Engineer: The target is an acetyltransferase (GNAT) family protein from Halomonas, with this sequence: MERLALQKMDDVRFAERLILGNMQADYMRHDMKWDSNQFAKSWLETTNYALKNGKQTIGLVRVKIQAELFYLIDLQVMESWRGQGVGSKVLDEVRYKAREANCVALRLKVFADSEAVQLYLRKGFQTVKQEGALLFMEARL

The starting minibinder is: SDEDFKENLSALVDFMLEDIGEENMTEEEKAKVRRVREMLDNGASKEEISEFLDEFWDRVFAPLMERLFGL

In silico complex, binder last:
């Protein structure tokens, strides 16, 4: 594995395809439909990164700062790169960026039945709220 | 930030004009996309652009995404 980096990106179609490809089964399981308008509106308001391994794009990270809170809106890793500690390394980088921005906490939403919940727990997140199938998780900085 | 918003919107407009292509748009859709480009080029505020975008999502973007990608 080469060196992981977050690089600002503007390829909205790539982002949409990756999110849908990764999340379609979860959305179907929870009776949620993709809303292209809501995605585009969210895209405009987030900082959007390609997750790079060397020159190769292997995922997507989208974040938003509101007040002193750092929100991880999307963390998507291409299937061929899963299970290799990529998510953990990205979370370390996200934590670093949040501290540079003087935020007091990281926040995210995740489906309660997602395998990612265990990663977030290991990285110091805890559930602060649940709405339906979604956990709202926070890590204090 | 307002800069992120404008940069991201410019990229979305480029995607619509260059990747989708005007040949795949109605005349109304083309006019509205070009109007967004004009507002960006003329330094319109995020607030002014957002007001224009209120109907843009339903009249332009959603129809395009449904028609071309089934989304």
């Amino acid at each position: 594995m080469e060196r992981l980096a977050l690089q600002k990106m503007d390829d909205v179609r790539f982002a949409e395809r990756l999110i849908l490809g990764n999340m379609q089964a979860d959305y179907m399981r929870h009776d949620m439909k993709w809303d292209s308008n809501q995605f585009a509106k969210s895209w405009l308001e987030t900082t959007n990164y390609a997750l790079k391994n060397g020159k190769q794009t292997i995922g997507l990270v989208r974040v938003k700062i509101q007040a002193e809170l750092f929100y991880l809106i999307d963390l998507q890793v291409m299937e061929s790169w899963r299970g290799q500690g990529v998510g953990s390394k990205v979370l370390d980088e996200v934590r670093y960026k949040a501290r540079e921005a003087n935020c007091v906490a990281l926040r995210l939403k995740v489906f309660a039945d997602s395998e990612a919940v265990q990663l977030y727990l290991r990285k110091g997140f805890q559930t602060v709220k649940q709405e339906g199938a979604l956990l709202f998780m926070e890590a204090r900085l | 930030s307002d800069e992120d918003f404008k940069e991201n919107l410019s990229a979305l407009v480029d995607f619509m004009l260059e990747d989708i292509g005007e040949e795949n748009m109605t005349e109304e859709e083309k006019a509205k996309v070009r109007r967004v480009r004009e507002m960006l080029d003329n330094g319109a505020s995020k607030e002014e652009i957002s007001e224009f975008l209120d109907e843009f999502w339903d009249r332009v973007f959603a129809p395009l995404m449904e028609r071309l990608f089934g989304l």

Analyst: All structures and binding changes discussed here are computed predictions, not measurements.

Engineer: The first step puts phenylalanine in place of the binder's Trp57, on helix 3, which rests against the target's Asn37, Ala40, Lys41 and Leu44. How does it fare?

Analyst: It is inferior by the score, so the starting design remains the baseline. Phenylalanine touches the same residues and keeps the backbone hydrogen bond to Asn37, while binder Asp54 gains a salt bridge with Lys41. The contacts don't explain the drop, though the smaller ring may cover this patch less fully.

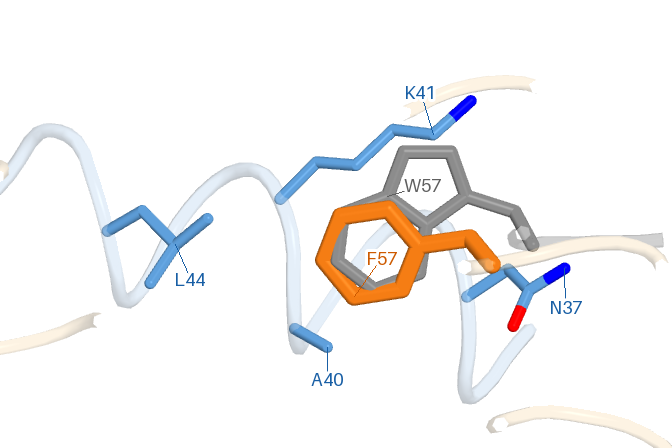
Phenylalanine (orange) in place of Trp57 (gray), with the target's Asn37, Ala40, Lys41 and Leu44 in blue. Each close-up shows one of several predicted models, with close polar atoms joined by dashes; a bond that most other predictions lack is treated as absent in the text.

Engineer: Next door, binder Asp58 hydrogen-bonds to target Asn37. What about leucine in its place?

Analyst: By the model, that design is far less likely to bind, and the mutation is dropped. No reliable arrangement of the complex emerges. Leucine's side chain cannot hydrogen-bond, so it plausibly deprives the Asn37 amide of a polar partner.

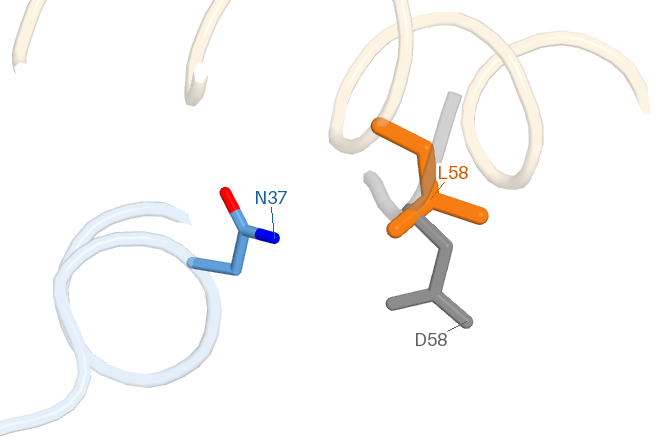
Leucine in place of Asp58, with the target's Asn37.

Engineer: And tyrosine in place of the binder's Phe69, which lies against target Arg13 from the end of helix 3?

Analyst: This design is superior by the score and becomes the baseline. The ring still lies against Arg13, and binder Leu71 now meets target Trp34, although binder Asp4 loses its hydrogen bond to target Thr47. Tyrosine keeps the aromatic face and adds a hydroxyl, which may suit a charged neighbour.

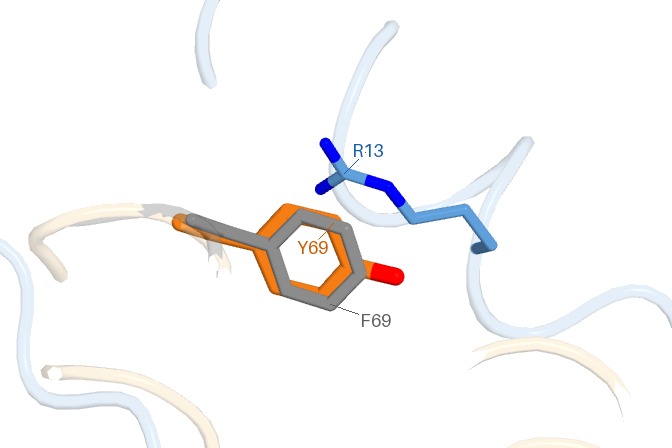
Tyrosine in place of Phe69, with the target's Arg13.

Engineer: On helix 1, binder Ala11 touches target Asp10. What does asparagine in its place do?

Analyst: The two designs are about level by the score, so alanine stays. Asparagine also touches Asp10. Binder Asp4 regains its bond to target Thr47, while binder Leu71 leaves target Trp34. There seems to be room for an amide, but it finds no hydrogen bond across the interface.

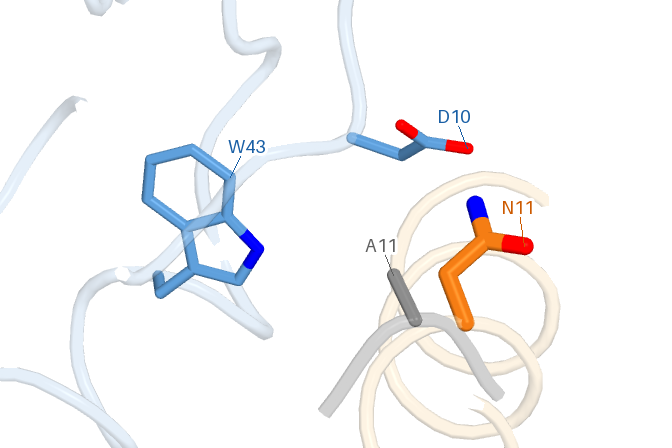
Asparagine in place of Ala11, with the target's Asp10 and Trp43.

Engineer: Further along that helix, what about glycine in place of Asp19, which only grazes the target's Arg13?

Analyst: Binding is about as likely as before, by the model, and the baseline stands. Glycine makes no lasting contact with the target, and binder Asp4 again bonds to target Thr47. The aspartate probably contributes little, despite the positive charge nearby.

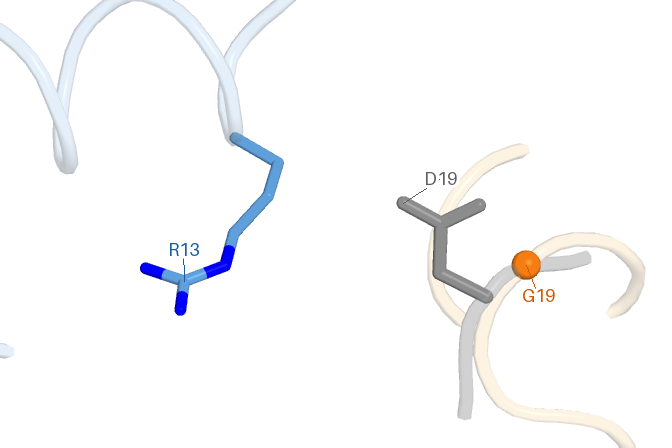
Glycine in place of Asp19, with the target's Arg13.

Engineer: Binder Phe15, also on helix 1, covers target Val12 and Arg13. How does leucine do in its place?

Analyst: The result is inferior by the score and is not kept. Leucine holds Arg13 but loses Val12. Binder Met65 also leaves target Ser36, and binder Leu71 leaves target Leu20 and Trp34. In exchange, binder Asp19 and Tyr69 make a salt bridge and a hydrogen bond, respectively, with Arg13, and binder Asp4 bonds to target Thr47. Those polar gains apparently cannot replace the lost packing.

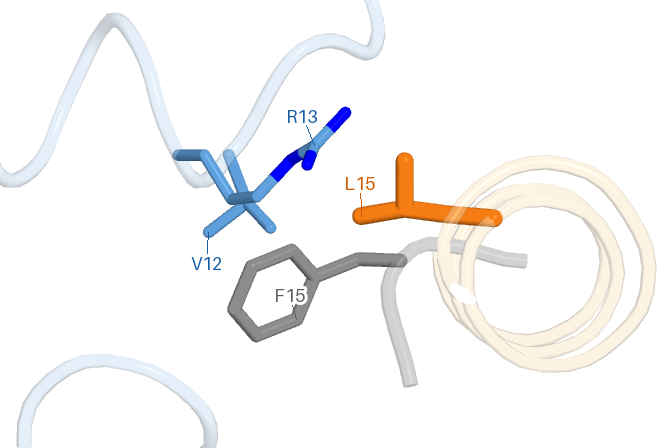
Leucine in place of Phe15, with the target's Val12 and Arg13.

Engineer: What happens with leucine in place of the binder's Tyr69, the ring against target Arg13?

Analyst: By the score it is far inferior, so tyrosine stays. Leucine hardly reaches Arg13, and binder Leu71 loses target Trp34. Both phenylalanine and tyrosine sit against that arginine, which suggests that a flat ring offers it a surface that a shorter, branched side chain cannot.

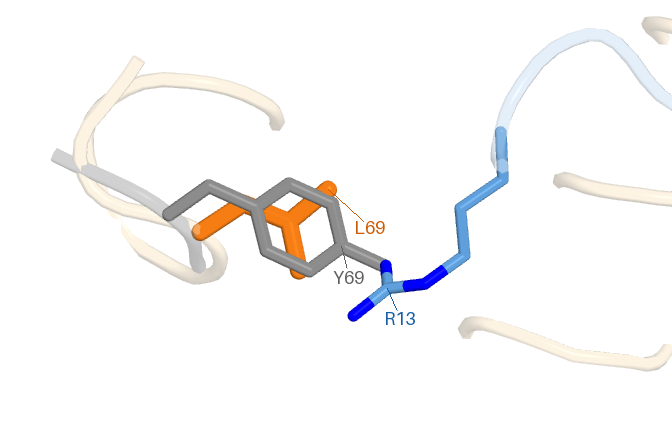
Leucine in place of Tyr69, with the target's Arg13.

Engineer: On helix 3, binder Ala62 has a backbone hydrogen bond to target Asn37. What about asparagine in its place?

Analyst: The model makes this design much less likely to bind, and alanine is retained. The binder cannot be placed with confidence, so the new contacts are unknown. With the backbone so near the target, a larger side chain may simply not fit.

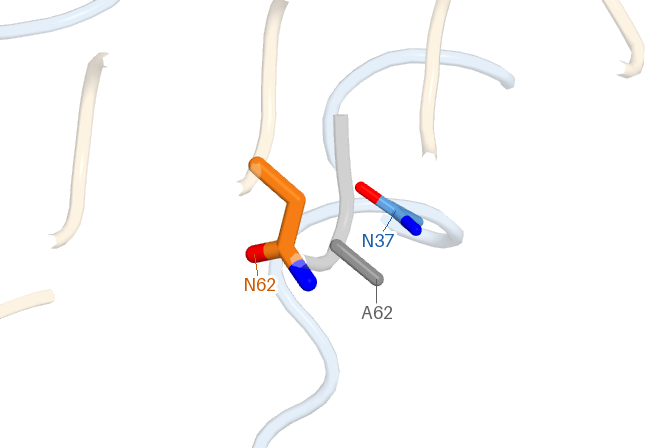
Asparagine in place of Ala62, with the target's Asn37.

Engineer: Binder Asn8, on helix 1, nestles against target Trp43 and Leu44 and hydrogen-bonds to their backbone and that of Thr46. What does lysine in its place do?

Analyst: It is far inferior by the score, leaving the baseline unchanged. Lysine still bonds to the backbone of Leu44 and Thr46 and touches Leu44, but loses both packing and hydrogen bonding with Trp43. Asparagine's short amide can donate and accept hydrogen bonds, so it probably matches this backbone better than a long side chain that only donates.

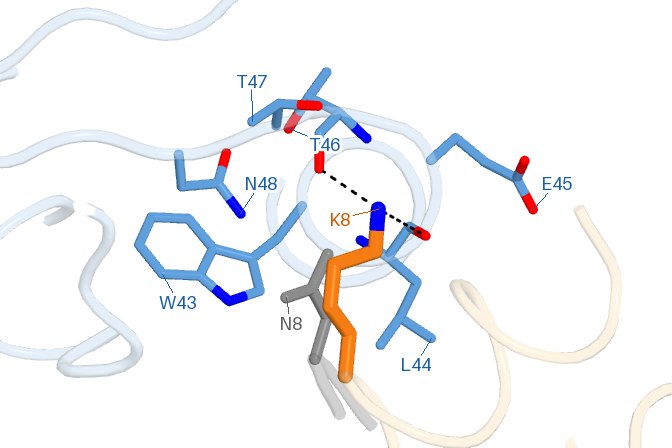
Lysine in place of Asn8, with the target's stretch from Trp43 to Asn48.

Engineer: How about tyrosine in place of the binder's Phe61, which sits on helix 3 against target Ser36 and Ala40?

Analyst: That design is more likely to bind, by the model, so the baseline now carries Tyr61 and Tyr69. The ring keeps both contacts, and binder Asp4 recovers its bond to target Thr47. The hydroxyl may suit this partly polar surface, but it shows no hydrogen bond to the target that would explain the gain.

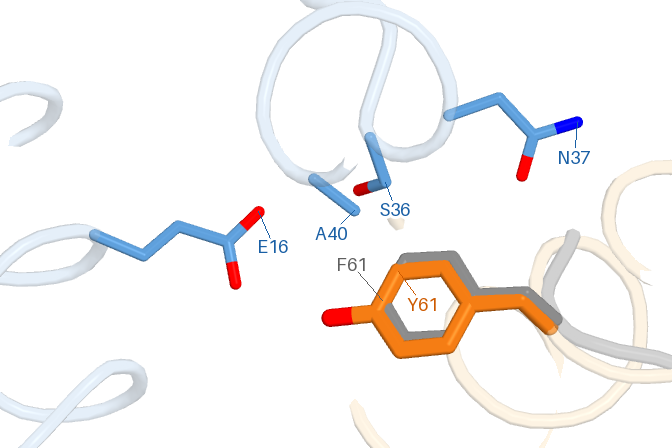
Tyrosine in place of Phe61, with the target's Glu16, Ser36, Asn37 and Ala40.

Engineer: On this baseline, the next step again puts phenylalanine in place of binder Trp57, over target Asn37, Ala40, Lys41 and Leu44. What is the result?

Analyst: Once more it is inferior by the score, and tryptophan stays. The same contacts persist, binder Asp54 gains a salt bridge with Lys41, and binder Phe5 reaches target Glu45. A drop on both baselines supports the idea that the larger ring itself matters.

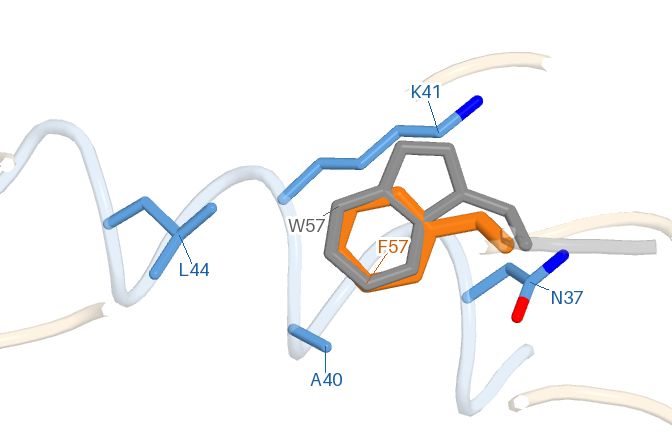
Phenylalanine in place of Trp57, with the target's Asn37, Ala40, Lys41 and Leu44.

Engineer: Binder Met65, on helix 3, leans on target Ser36. What about arginine in its place?

Analyst: Binding becomes far less likely, by the model, and the mutation is set aside. There is no dependable structure to read contacts from. A bulky, charged group may be hard to accommodate where the nonpolar methionine sits.

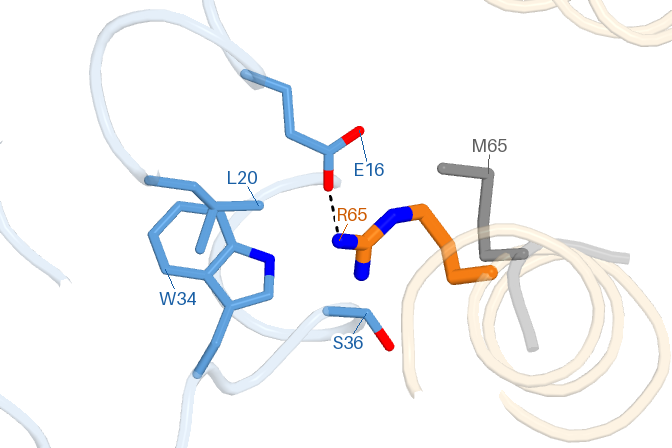
Arginine in place of Met65, with the target's Glu16, Leu20, Trp34 and Ser36.

Engineer: And leucine in place of the binder's Tyr61, against target Ser36 and Ala40?

Analyst: That is inferior by the score, so tyrosine remains. Leucine only brushes target Ser36, Asn37 and Ala40. Binder Asn8 gains a backbone hydrogen bond to target Trp43 but loses its bond to target Leu44, while binder Asp4 and Leu12 lose their bond to target Thr47 and packing with target Val12, respectively. An aromatic ring seems to bridge the gap better, perhaps steadying helix 1 too.

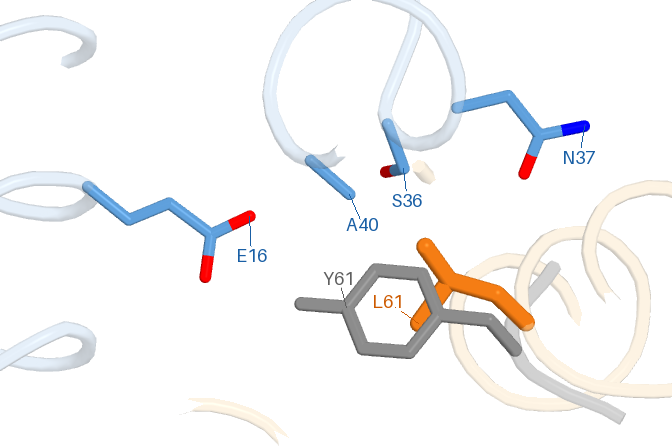
Leucine in place of Tyr61, with the target's Glu16, Ser36, Asn37 and Ala40.

Engineer: On helix 1, binder Leu9 touches target Leu44. How does phenylalanine fare in its place?

Analyst: The design is far inferior by the score, and leucine is kept. Phenylalanine still touches Leu44, but binder Asp58 loses its hydrogen bond to target Asn37, and binder Met65 leaves target Ser36. The extra bulk may disturb how helix 3 sits on the target.

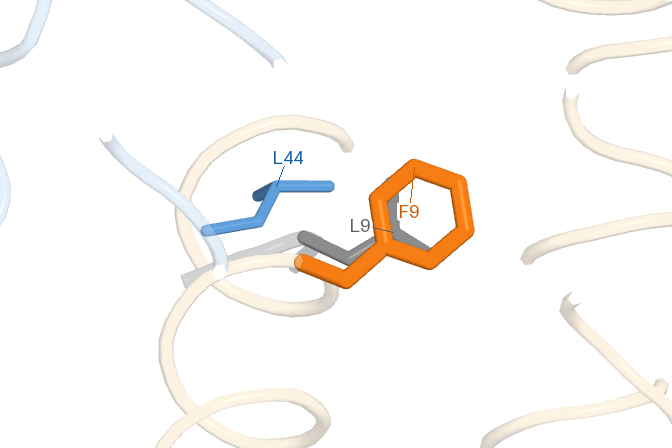
Phenylalanine in place of Leu9, with the target's Leu44.

Engineer: Returning to the contact with target Ser36, what about threonine in place of binder Met65?

Analyst: By the model it is less likely to bind, so methionine stays. Threonine keeps the contact and even adds a hydrogen bond to Ser36, so the contacts alone don't account for the loss. It may fill less space than methionine, and its branching near the backbone is generally less favorable in a helix.

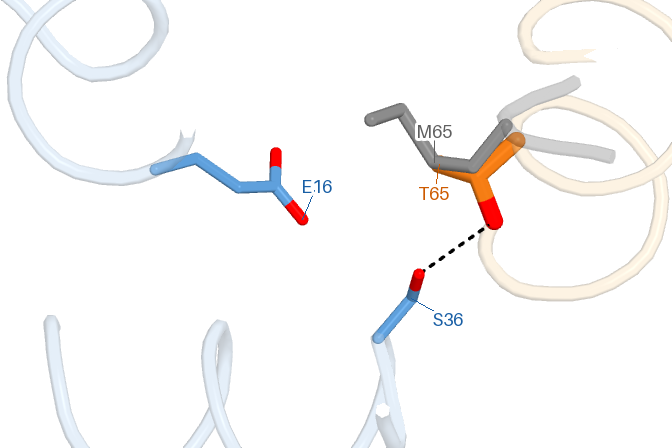
Threonine in place of Met65, with the target's Glu16 and Ser36.

Engineer: What does valine do in place of the binder's Ala11, beside target Asp10?

Analyst: It makes little difference by the score, and the baseline holds. Valine touches target Trp43 as well as Asp10. Binder Asn8 trades its bond to target Leu44 for a backbone bond to Trp43, binder Asp4 loses its bond to target Thr47, and binder Asp19 nears the like-charged target Asp11. Gains and losses may cancel.

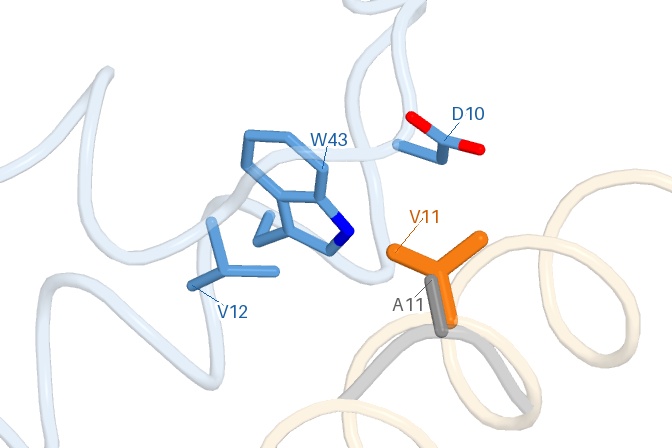
Valine in place of Ala11, with the target's Asp10, Val12 and Trp43.

Engineer: Binder Lys6, on helix 1, has no consistent contact with the target. What about tyrosine in its place?

Analyst: This design is superior by the score and becomes the baseline. Tyrosine has no consistent contact either. Nearby, though, binder Asp4 now rests against target Thr46 and Thr47, and binder Phe5 forms a backbone-to-backbone hydrogen bond with target Leu44, while binder Leu12 leaves target Val12. The benefit is probably indirect, perhaps through how the start of helix 1 settles.

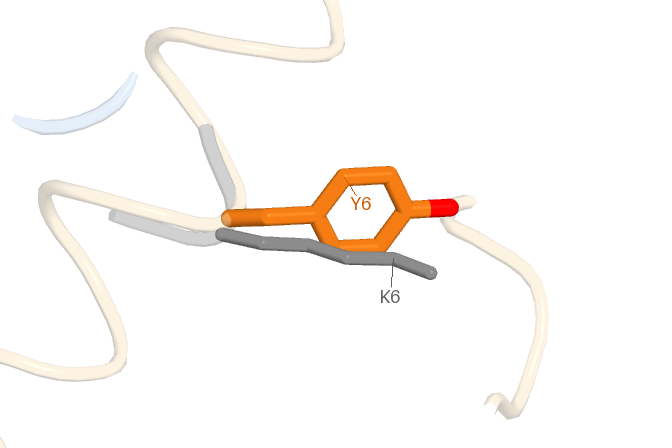
Tyrosine in place of Lys6, with no target residue near enough to be drawn.

Engineer: Which design is best overall?

Analyst: The one with tyrosine in place of Lys6, Phe61 and Phe69. It is far superior to the start by the score, and its interface is predicted with confidence. Its sequence is: SDEDFYENLSALVDFMLEDIGEENMTEEEKAKVRRVREMLDNGASKEEISEFLDEFWDRVYAPLMERLYGL

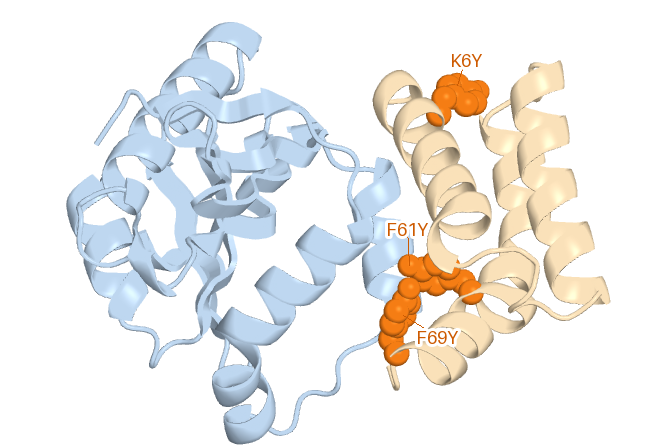
The whole complex, with the target pale blue, the binder pale orange, and the binder's Tyr6, Tyr61 and Tyr69 as orange spheres.

Engineer: What does this target want from a binder?

Analyst: On binder helix 1, the predictions favor the short amide of Asn8 against the target backbone at Trp43, Leu44 and Thr46, the moderate bulk of Leu9 on target Leu44, and the ring of Phe15 over target Val12 and Arg13. Tyr6 appears to help indirectly, while positions 11 and 19 tolerate the mutations tried.

On helix 3, they favor broad aromatic side chains: Trp57 across the target helix from Asn37 to Leu44, Tyr61 on target Ser36 and Ala40, and Tyr69 on target Arg13. They also favor a polar Asp58 and a small Ala62 beside target Asn37, with a flexible, uncharged Met65 at target Ser36.

They argue against shrinking the rings at binder positions 15, 57, 61 and 69, enlarging 9 or 62, making 58 nonpolar, or putting a long, positive side chain at 8 or 65. In these predictions, an added hydrogen bond or salt bridge does not make up for losing a side chain that fits.